Biochemist: The target is the molybdopterin synthase catalytic subunit from Actinomycetota: MSAVKRAAVVDEPLDAASHSALVEGPGLGAVVTFCGVVRNHDQDRHVVRLDYEAHPTAETVLRRLVEDCLTRHPADAVAVSHRYGSLTVGDPAFVVAVSSAHRREAFDCAEAIVEVVKTELPMWKHQTFGDGTSEWVASA

The starting nanobody, numbered sequentially along its chain, is: EVQLQASGGGLVQAGGSLRLSCAASRSIDDILVAGWYRQAPGKQRELVASINFYGSTNYPDSVKGRFAISRDNAENTVYLQMNSLKPEDTAVYYCNTLWTGGENFWGQGTQVTVSS

Here is the predicted structure of the unmutated complex.
């Protein structure tokens, strides 16, 4: 059975608790959950919305990145999702849940996944600011 | 590294047209988003046109219907056609490209001046 319980790029709301539930199990004493949410601020500018777009390969790349992370930082179960589409302030954009017997392994794997996804997942976002201007930026 | 050469700016009368070009130093097949931004003195830089990997375009209301972005992958060039130009369109225009791998490149600015 694969340690990767979920690796998805979807246009539906994300829920951190459901990701934690996917990785729970008897004998797994640690669950680490990261939730990346849309902030109201970027580089001293007031952000009112984010529109994420994804390359057609994004979900395949996500699975590969997570599997590579598990090779370097073993853990018992992982669930990862990134949302695309229109998000507003406070919406979860990115959720990672990792479980293991002990906390160090879960922290190390979760951190590795968060960092590699932020740098390598082929997604981009359209930020709209309070003054009505906007820009496109690479993911994260 | 990708070099972007923006050109086509100049002085034009209100109601006139200009076509800006952004020539890339390598194939643009892998561009995720190409965009044109403008900045007038004392103002925030603003996006005025974008075209994404799927060919979908986006424009703010201030230029919608007057500006059109396009790309020519055979020529490695992104264009901005600007019609019905107004004095408030006066600005330095910059092209920007986001690439697979997360890299973000900017061209040199090209001045557009619209006289009344």
């Amino acid at each position: 059975m694969s340690a990767v319980k979920r690796a998805a790029v979807v246009d539906e709301p994300l829920d951190a608790a459901s990701h934690s539930a996917l990785v729970e199990g008897p004998g797994l004493g640690a669950v680490v959950t990261f939730c990346g949410v849309v902030r109201n601020h970027d580089q001293d500018r007031h952000v009112v919305r984010l529109d994420y777009e994804a390359h057609p390969t994004a979900e395949t790349v996500l699975r590969r990145l997570v599997e590579d992370c598990l090779t370097r930082h073993p853990a018992d179960a992982v669930a990862v999702s990134h949302r695309y589409g229109s998000l507003t302030v406070g919406d979860p954009a990115f959720v990672v849940a990792v479980s293991s017997a002990h906390r160090r392994e879960a922290f190390d794997c979760a951190e590795a996944i968060v960092e590699v996804v932020k740098t390598e997942l082929p997604m981009w976002k359209h930020q709209t600011f309070g003054d009505g201007t906007s820009e496109w930026v690479a993911s994260a | 590294e990708v070099q972007l050469q923006a050109s086509g700016g100049g002085l034009v009368q209100a109601g006139g047209s200009l076509r800006l070009s952004c020539a890339a130093s390598r194939s643009i097949d892998d561009i995720l988003v190409a965009g044109w931004y403008r900045q007038a003195p004392g103002k925030q830089r603003e996006l005025v046109a974008s075209i994404n990997f799927y060919g979908s375009t986006n424009y703010p209301d201030s230029v919608k219907g007057r500006f059109a972005i396009s790309r020519d992958n055979a020529e490695n060039t992104v264009y901005l056609q600007m019609n019905s130009l107004k004095p408030e369109d006066t600005a330095v225009y910059y092209c920007n490209t986001l690439w697979t791998g997360g890299e973000n490149f900017w061209g040199q600015g090209t001045q557009v001046t619209v006289s009344s």

Structural biologist: All structures and binding effects here are computed predictions, not laboratory measurements.

Biochemist: Is it true that S50E in the binder would leave binding unaffected?

Structural biologist: No, predicted binding drops sharply. S50, in CDR2, lies against the target's W136 and hydrogen-bonds to it. The mutant has no reliable bound structure, but a long, charged side chain probably fits poorly beside that ring.

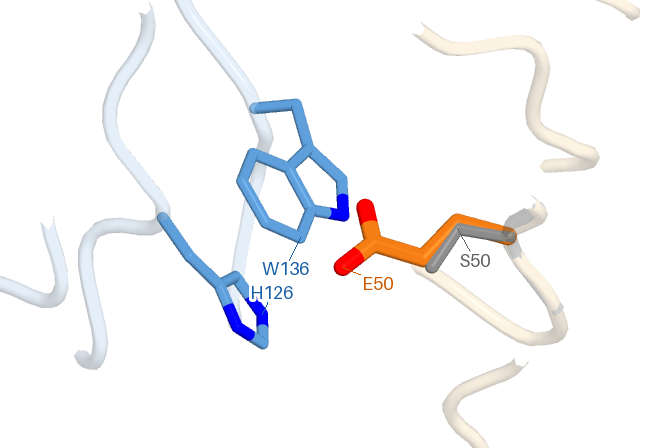
S50E overlaid on the earlier pose, with the old side chain gray, the new one orange and target H126 and W136 blue. Throughout, dashed lines are the polar contacts of just the one model drawn; the text counts only contacts that most of the models share.

Biochemist: Would the N52L mutant bind better or worse than the incumbent, still our starting design?

Structural biologist: Worse, by prediction. N52 in CDR2 hydrogen-bonds to target E53. The mutant cannot be placed with confidence, but leucine's side chain cannot make that bond, which may explain the loss.

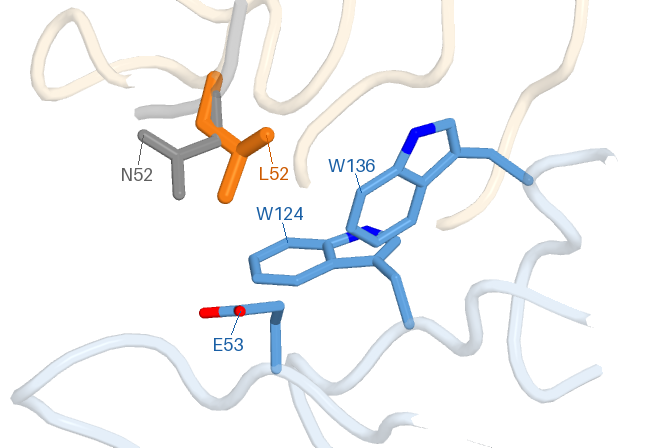
N52L with target E53, W124 and W136.

Biochemist: Say we engineer G102L into the binder. Gain, loss, or no real change?

Structural biologist: No real change is predicted, so the incumbent stays. G102 in CDR3 only grazes target A138, whereas leucine rests against T119 and E120. Meanwhile, binder L98 trades target W136 and V137 for W124 and A138, so gains and losses may cancel.

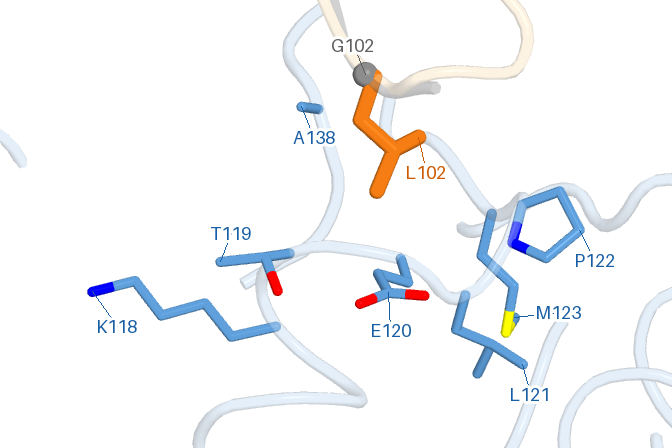
G102L with target T119, E120 and A138.

Biochemist: Would Y54E leave binding unaffected?

Structural biologist: No, binding is expected to drop. Y54 in CDR2 hydrogen-bonds to the backbone of target A54 and leans on P56. The mutant's placement is uncertain, but glutamate is plausibly a poor substitute for an aromatic ring against proline.

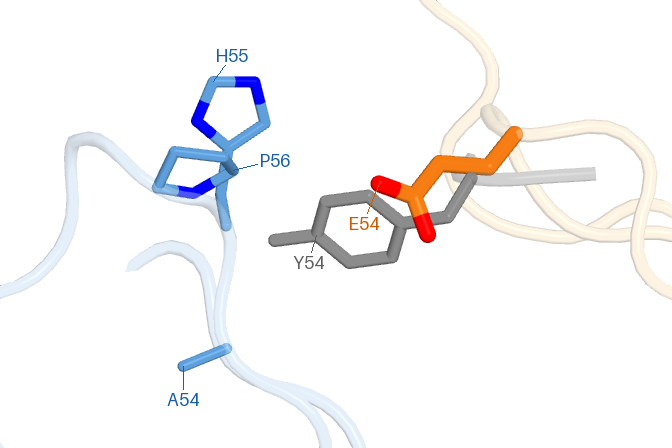
Y54E with target A54, H55 and P56.

Biochemist: Would L32I bind better or worse than the incumbent?

Structural biologist: Far worse in the prediction, with no convincing complex. L32 in CDR1 sits against target W124. Isoleucine is similarly greasy but branches nearer the backbone, so shape probably matters here, for either the contact or the loop.

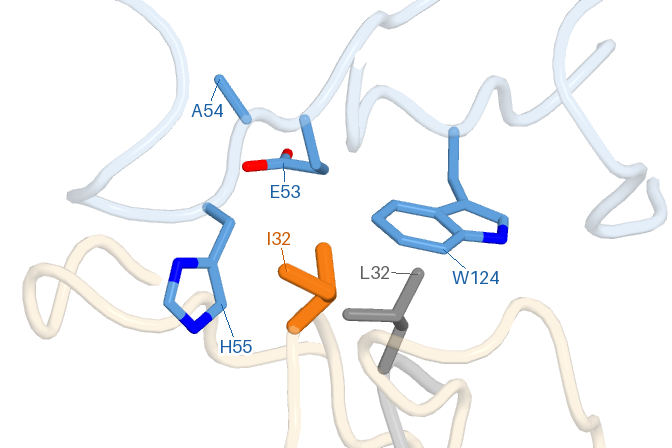
L32I with target H55 and W124.

Biochemist: Say we introduce G101Y. Gain, loss, or no real change?

Structural biologist: A large predicted loss. G101 in CDR3 just brushes target T119, and the mutant finds no dependable binding position. That faint contact explains little, though the loop may lack room for a ring here.

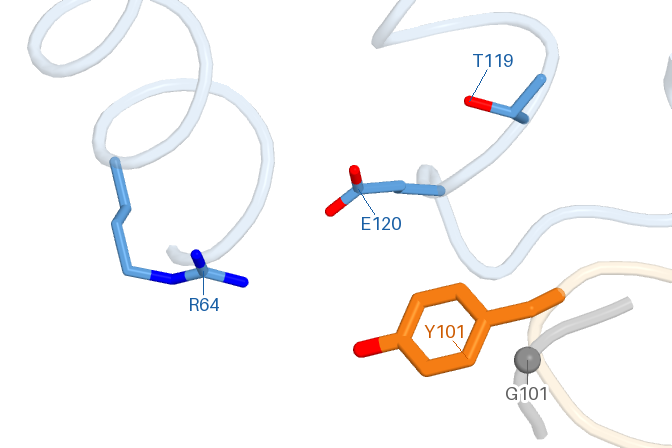
G101Y with target R64, T119 and E120.

Biochemist: Is it true that N52D and L98R together would leave binding unaffected?

Structural biologist: No, computed binding falls steeply, leaving no trustworthy structure. Binder N52 bonds to target E53, which aspartate might repel. L98 in CDR3 covers target W136 and V137, a nonpolar patch that may not suit arginine. Neither swap can be blamed alone.

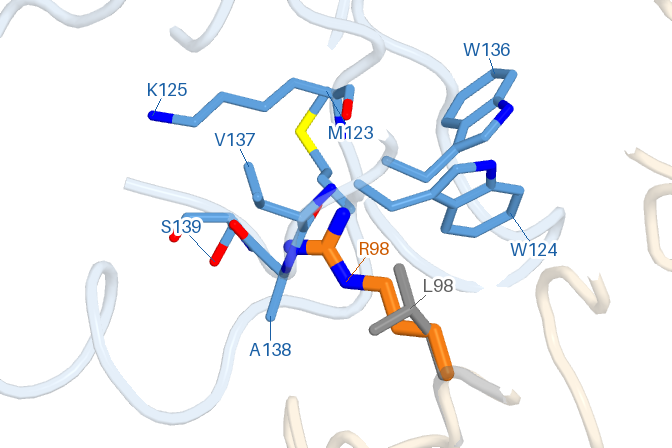
L98R overlaid on the earlier pose, with target W124, W136 and V137.

Biochemist: Would a mutant with L98I and G102Q bind better or worse?

Structural biologist: Better, as modelled, and it becomes the incumbent. I98 keeps leucine's contacts with target W136 and V137 and adds A138. Where glycine hardly reached the target, Q102 hydrogen-bonds to the backbone of L121, M123 and S139. A long amide suits exposed backbone, but this mutant cannot apportion the credit.

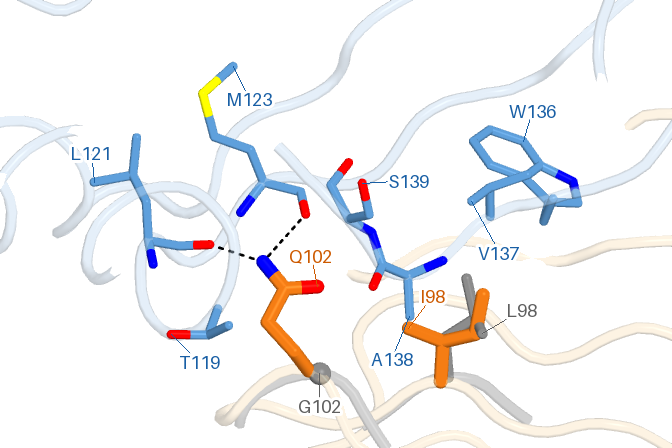
L98I and G102Q with target L121, M123 and W136 through S139.

Biochemist: Suppose we add G101S to that. Gain, loss, or no real change?

Structural biologist: A predicted gain, and it is carried forward. Serine, like glycine, only skims target T119, so its own contacts don't explain the result. Binder Y54 newly meets target W124. Perhaps a small side chain steadies the loop where tyrosine's bulk could not fit.

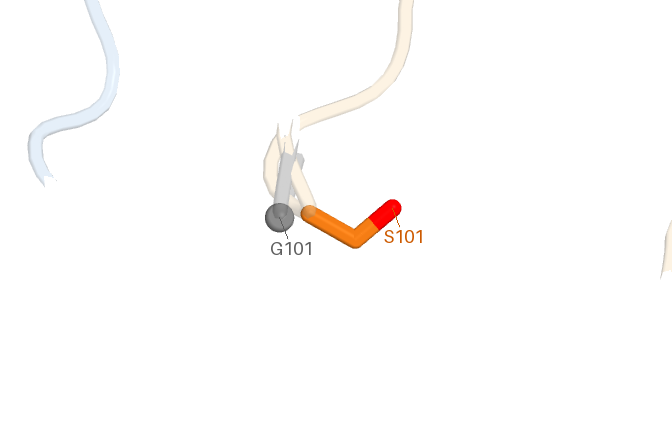
G101S, with no target residue close enough to be drawn.

Biochemist: Would binding be unaffected by N52Q?

Structural biologist: No, it is predicted to weaken. Glutamine touches target E53 and W136 and hydrogen-bonds to W124, while binder Q102 picks up target A138. But asparagine's hydrogen bond to E53 is gone. As with leucine, losing that bond seems costly, even with more contacts around it.

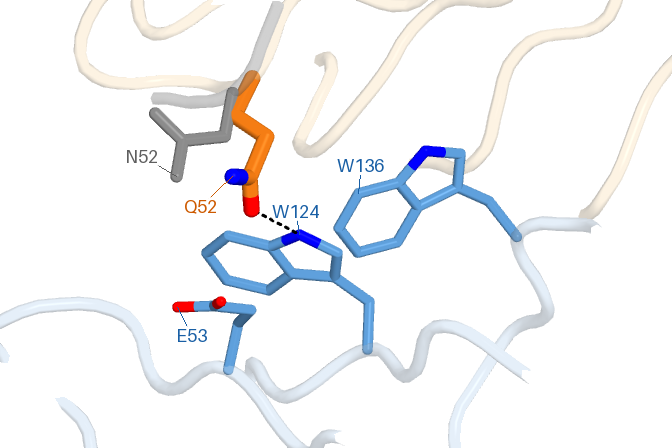
N52Q with target E53, W124 and W136.

Biochemist: Would S50K bind better or worse than the incumbent?

Structural biologist: Far worse, the prediction says. Serine's close, hydrogen-bonded contact with target W136 gives way to a complex too uncertain to read. Long side chains of both charges have now fared badly, which suggests the sign of the charge is not the main problem.

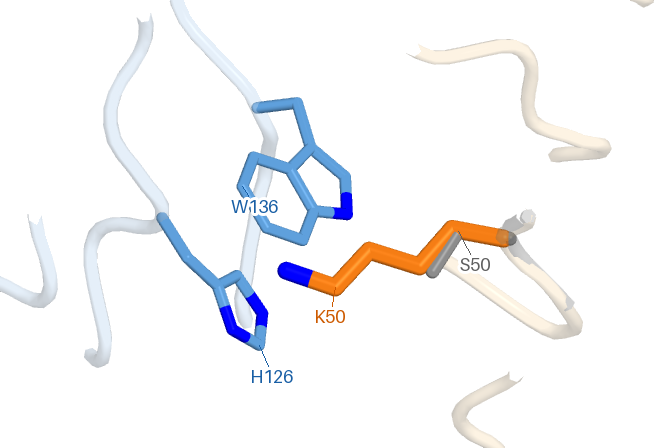
S50K overlaid on the earlier pose, with target H126 and W136.

Biochemist: Say we engineer in T100Y. Gain, loss, or no real change?

Structural biologist: A computed gain, giving a new incumbent. T100 in CDR3 scarcely reaches target H55, E120 and P122. Tyrosine lies against H55 and P122 and hydrogen-bonds to T57, so its ring and hydroxyl appear to bridge a gap that threonine cannot. Binder E46 also gains contact with target T133, while binder Q102 loses its bond to target S139.

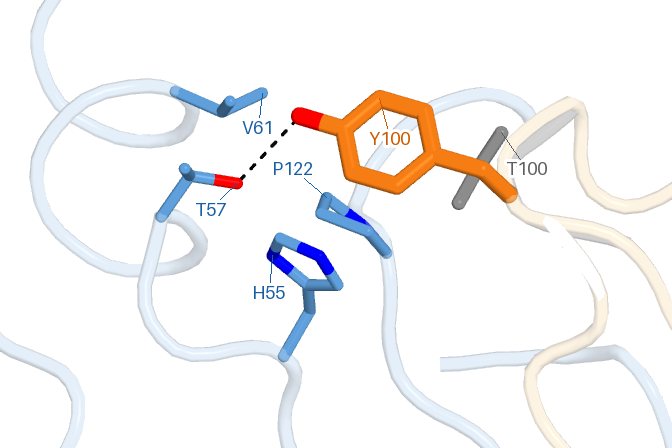
T100Y with target H55, T57, V61 and P122.

Biochemist: Is it true that Q102F with N104V would leave binding unaffected?

Structural biologist: No, expected binding drops greatly, and no credible complex emerges. Q102 nestles against target T119, E120 and L121 and bonds to the backbone of L121 and M123, while binder N104 only grazes target A138. Phenylalanine's ring cannot make those bonds, a plausible cause, though the swaps are not separated.

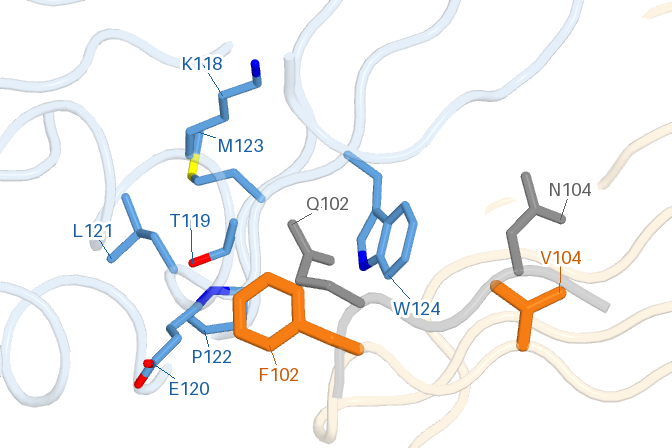
Q102F and N104V with target K118 through W124.

Biochemist: Would Q102S alone bind better or worse?

Structural biologist: Far worse by prediction, with no reliable placement. Serine is polar but probably too short to reach the backbone of target L121 and M123 as glutamine does. This supports a role for Q102 itself, requiring both reach and hydrogen bonding.

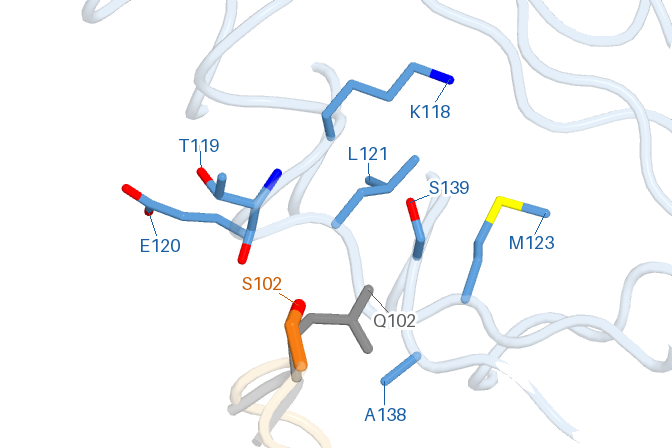
Q102S overlaid on the earlier pose, with target T119, E120, L121 and M123.

Biochemist: Suppose we make S50D. Gain, loss, or no real change?

Structural biologist: A modelled loss. Aspartate keeps serine's contact and hydrogen bond with target W136, but binder L47 loses that tryptophan and binder E46 loses target T133. New contacts from binder L32 and Q102, to target P122 and S139 respectively, apparently don't compensate. Being shorter may make aspartate less disruptive than glutamate or lysine, yet small and neutral still looks preferable.

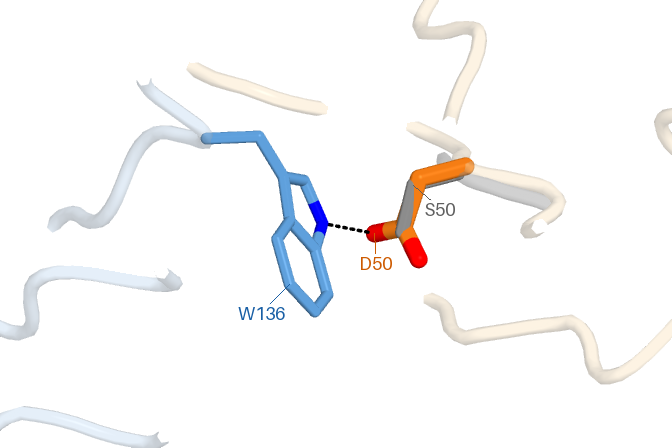
S50D with target W136.

Biochemist: Would the reverse swap I98L leave binding unaffected?

Structural biologist: No, predicted binding falls. Leucine holds on to target V137 and A138 but loses W136. Binder E46 also loses target T133, although binder Q102 regains its bond to the target's S139 backbone. Isoleucine thus seems to contribute in its own right, perhaps because its branching fits against W136.

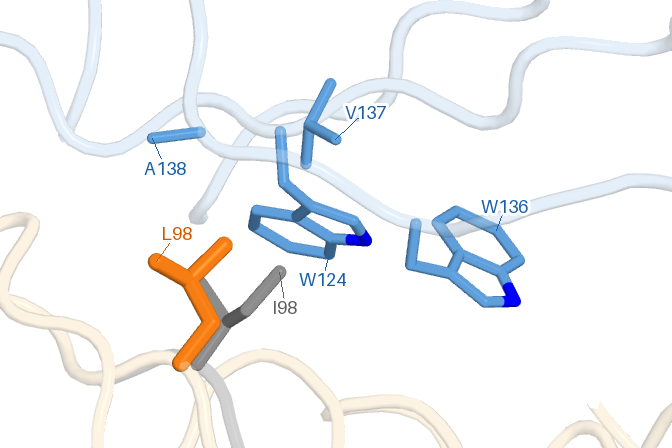
I98L with target W124, W136, V137 and A138.

Biochemist: Would F53K bind better or worse than the incumbent?

Structural biologist: Far worse, as computed. F53 in CDR2 lies against target H55, P56 and W124. The mutant's bound structure is unresolved, but a flexible, charged lysine presumably cannot replace a flat, nonpolar face among those rings.

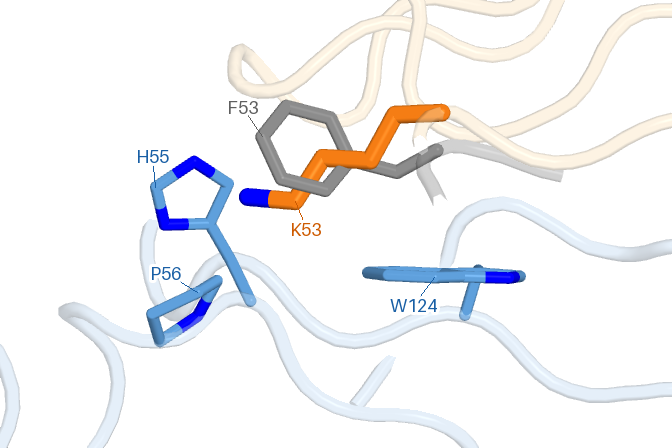
F53K overlaid on the earlier pose, with target H55, P56 and W124.

Biochemist: Which design comes out best overall?

Structural biologist: The one carrying L98I, T100Y, G101S and G102Q, which has a confidently modelled interface and is predicted to bind far better than the start: EVQLQASGGGLVQAGGSLRLSCAASRSIDDILVAGWYRQAPGKQRELVASINFYGSTNYPDSVKGRFAISRDNAENTVYLQMNSLKPEDTAVYYCNTIWYSQENFWGQGTQVTVSS

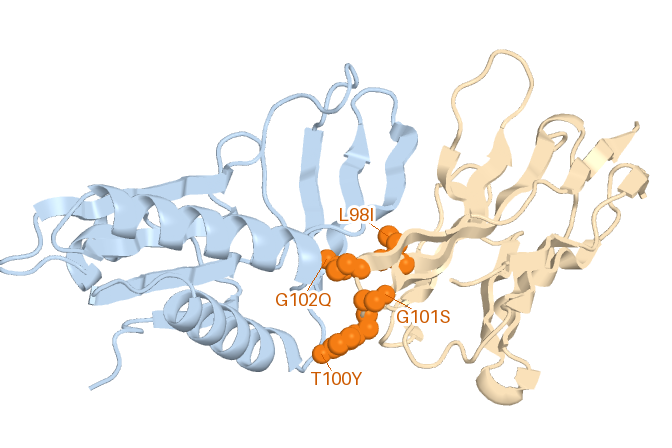
The final complex, target pale blue and binder pale orange, with the L98I, T100Y, G101S and G102Q side chains as orange spheres.

Biochemist: So what does this target want from a binder?

Structural biologist: The predictions favor well-shaped nonpolar cover for its tryptophans: binder L32, V33, F53 and Y54 on target W124, and binder V33, L47 and I98 on target W136. In CDR2 they favor aromatics at 53 and 54, a small neutral serine at 50, and asparagine at 52 to bond with target E53. The binder's framework also takes part, though no swap probes it: Y37 bonds to the backbone of target W136, and binder R45 forms a salt bridge with target E135.

In CDR3 they favor isoleucine at 98, tyrosine at 100 to reach target H55, T57 and P122, a small serine at 101, and glutamine at 102 to bond with the target's backbone. They disfavor charge at binder positions 50, 53 and 54, bulk at 101, and shortening the glutamine at 102. Even conservative swaps at 32, 52 and 98 cost predicted binding, so keeping a side chain's general chemistry is not enough when its length or branching changes.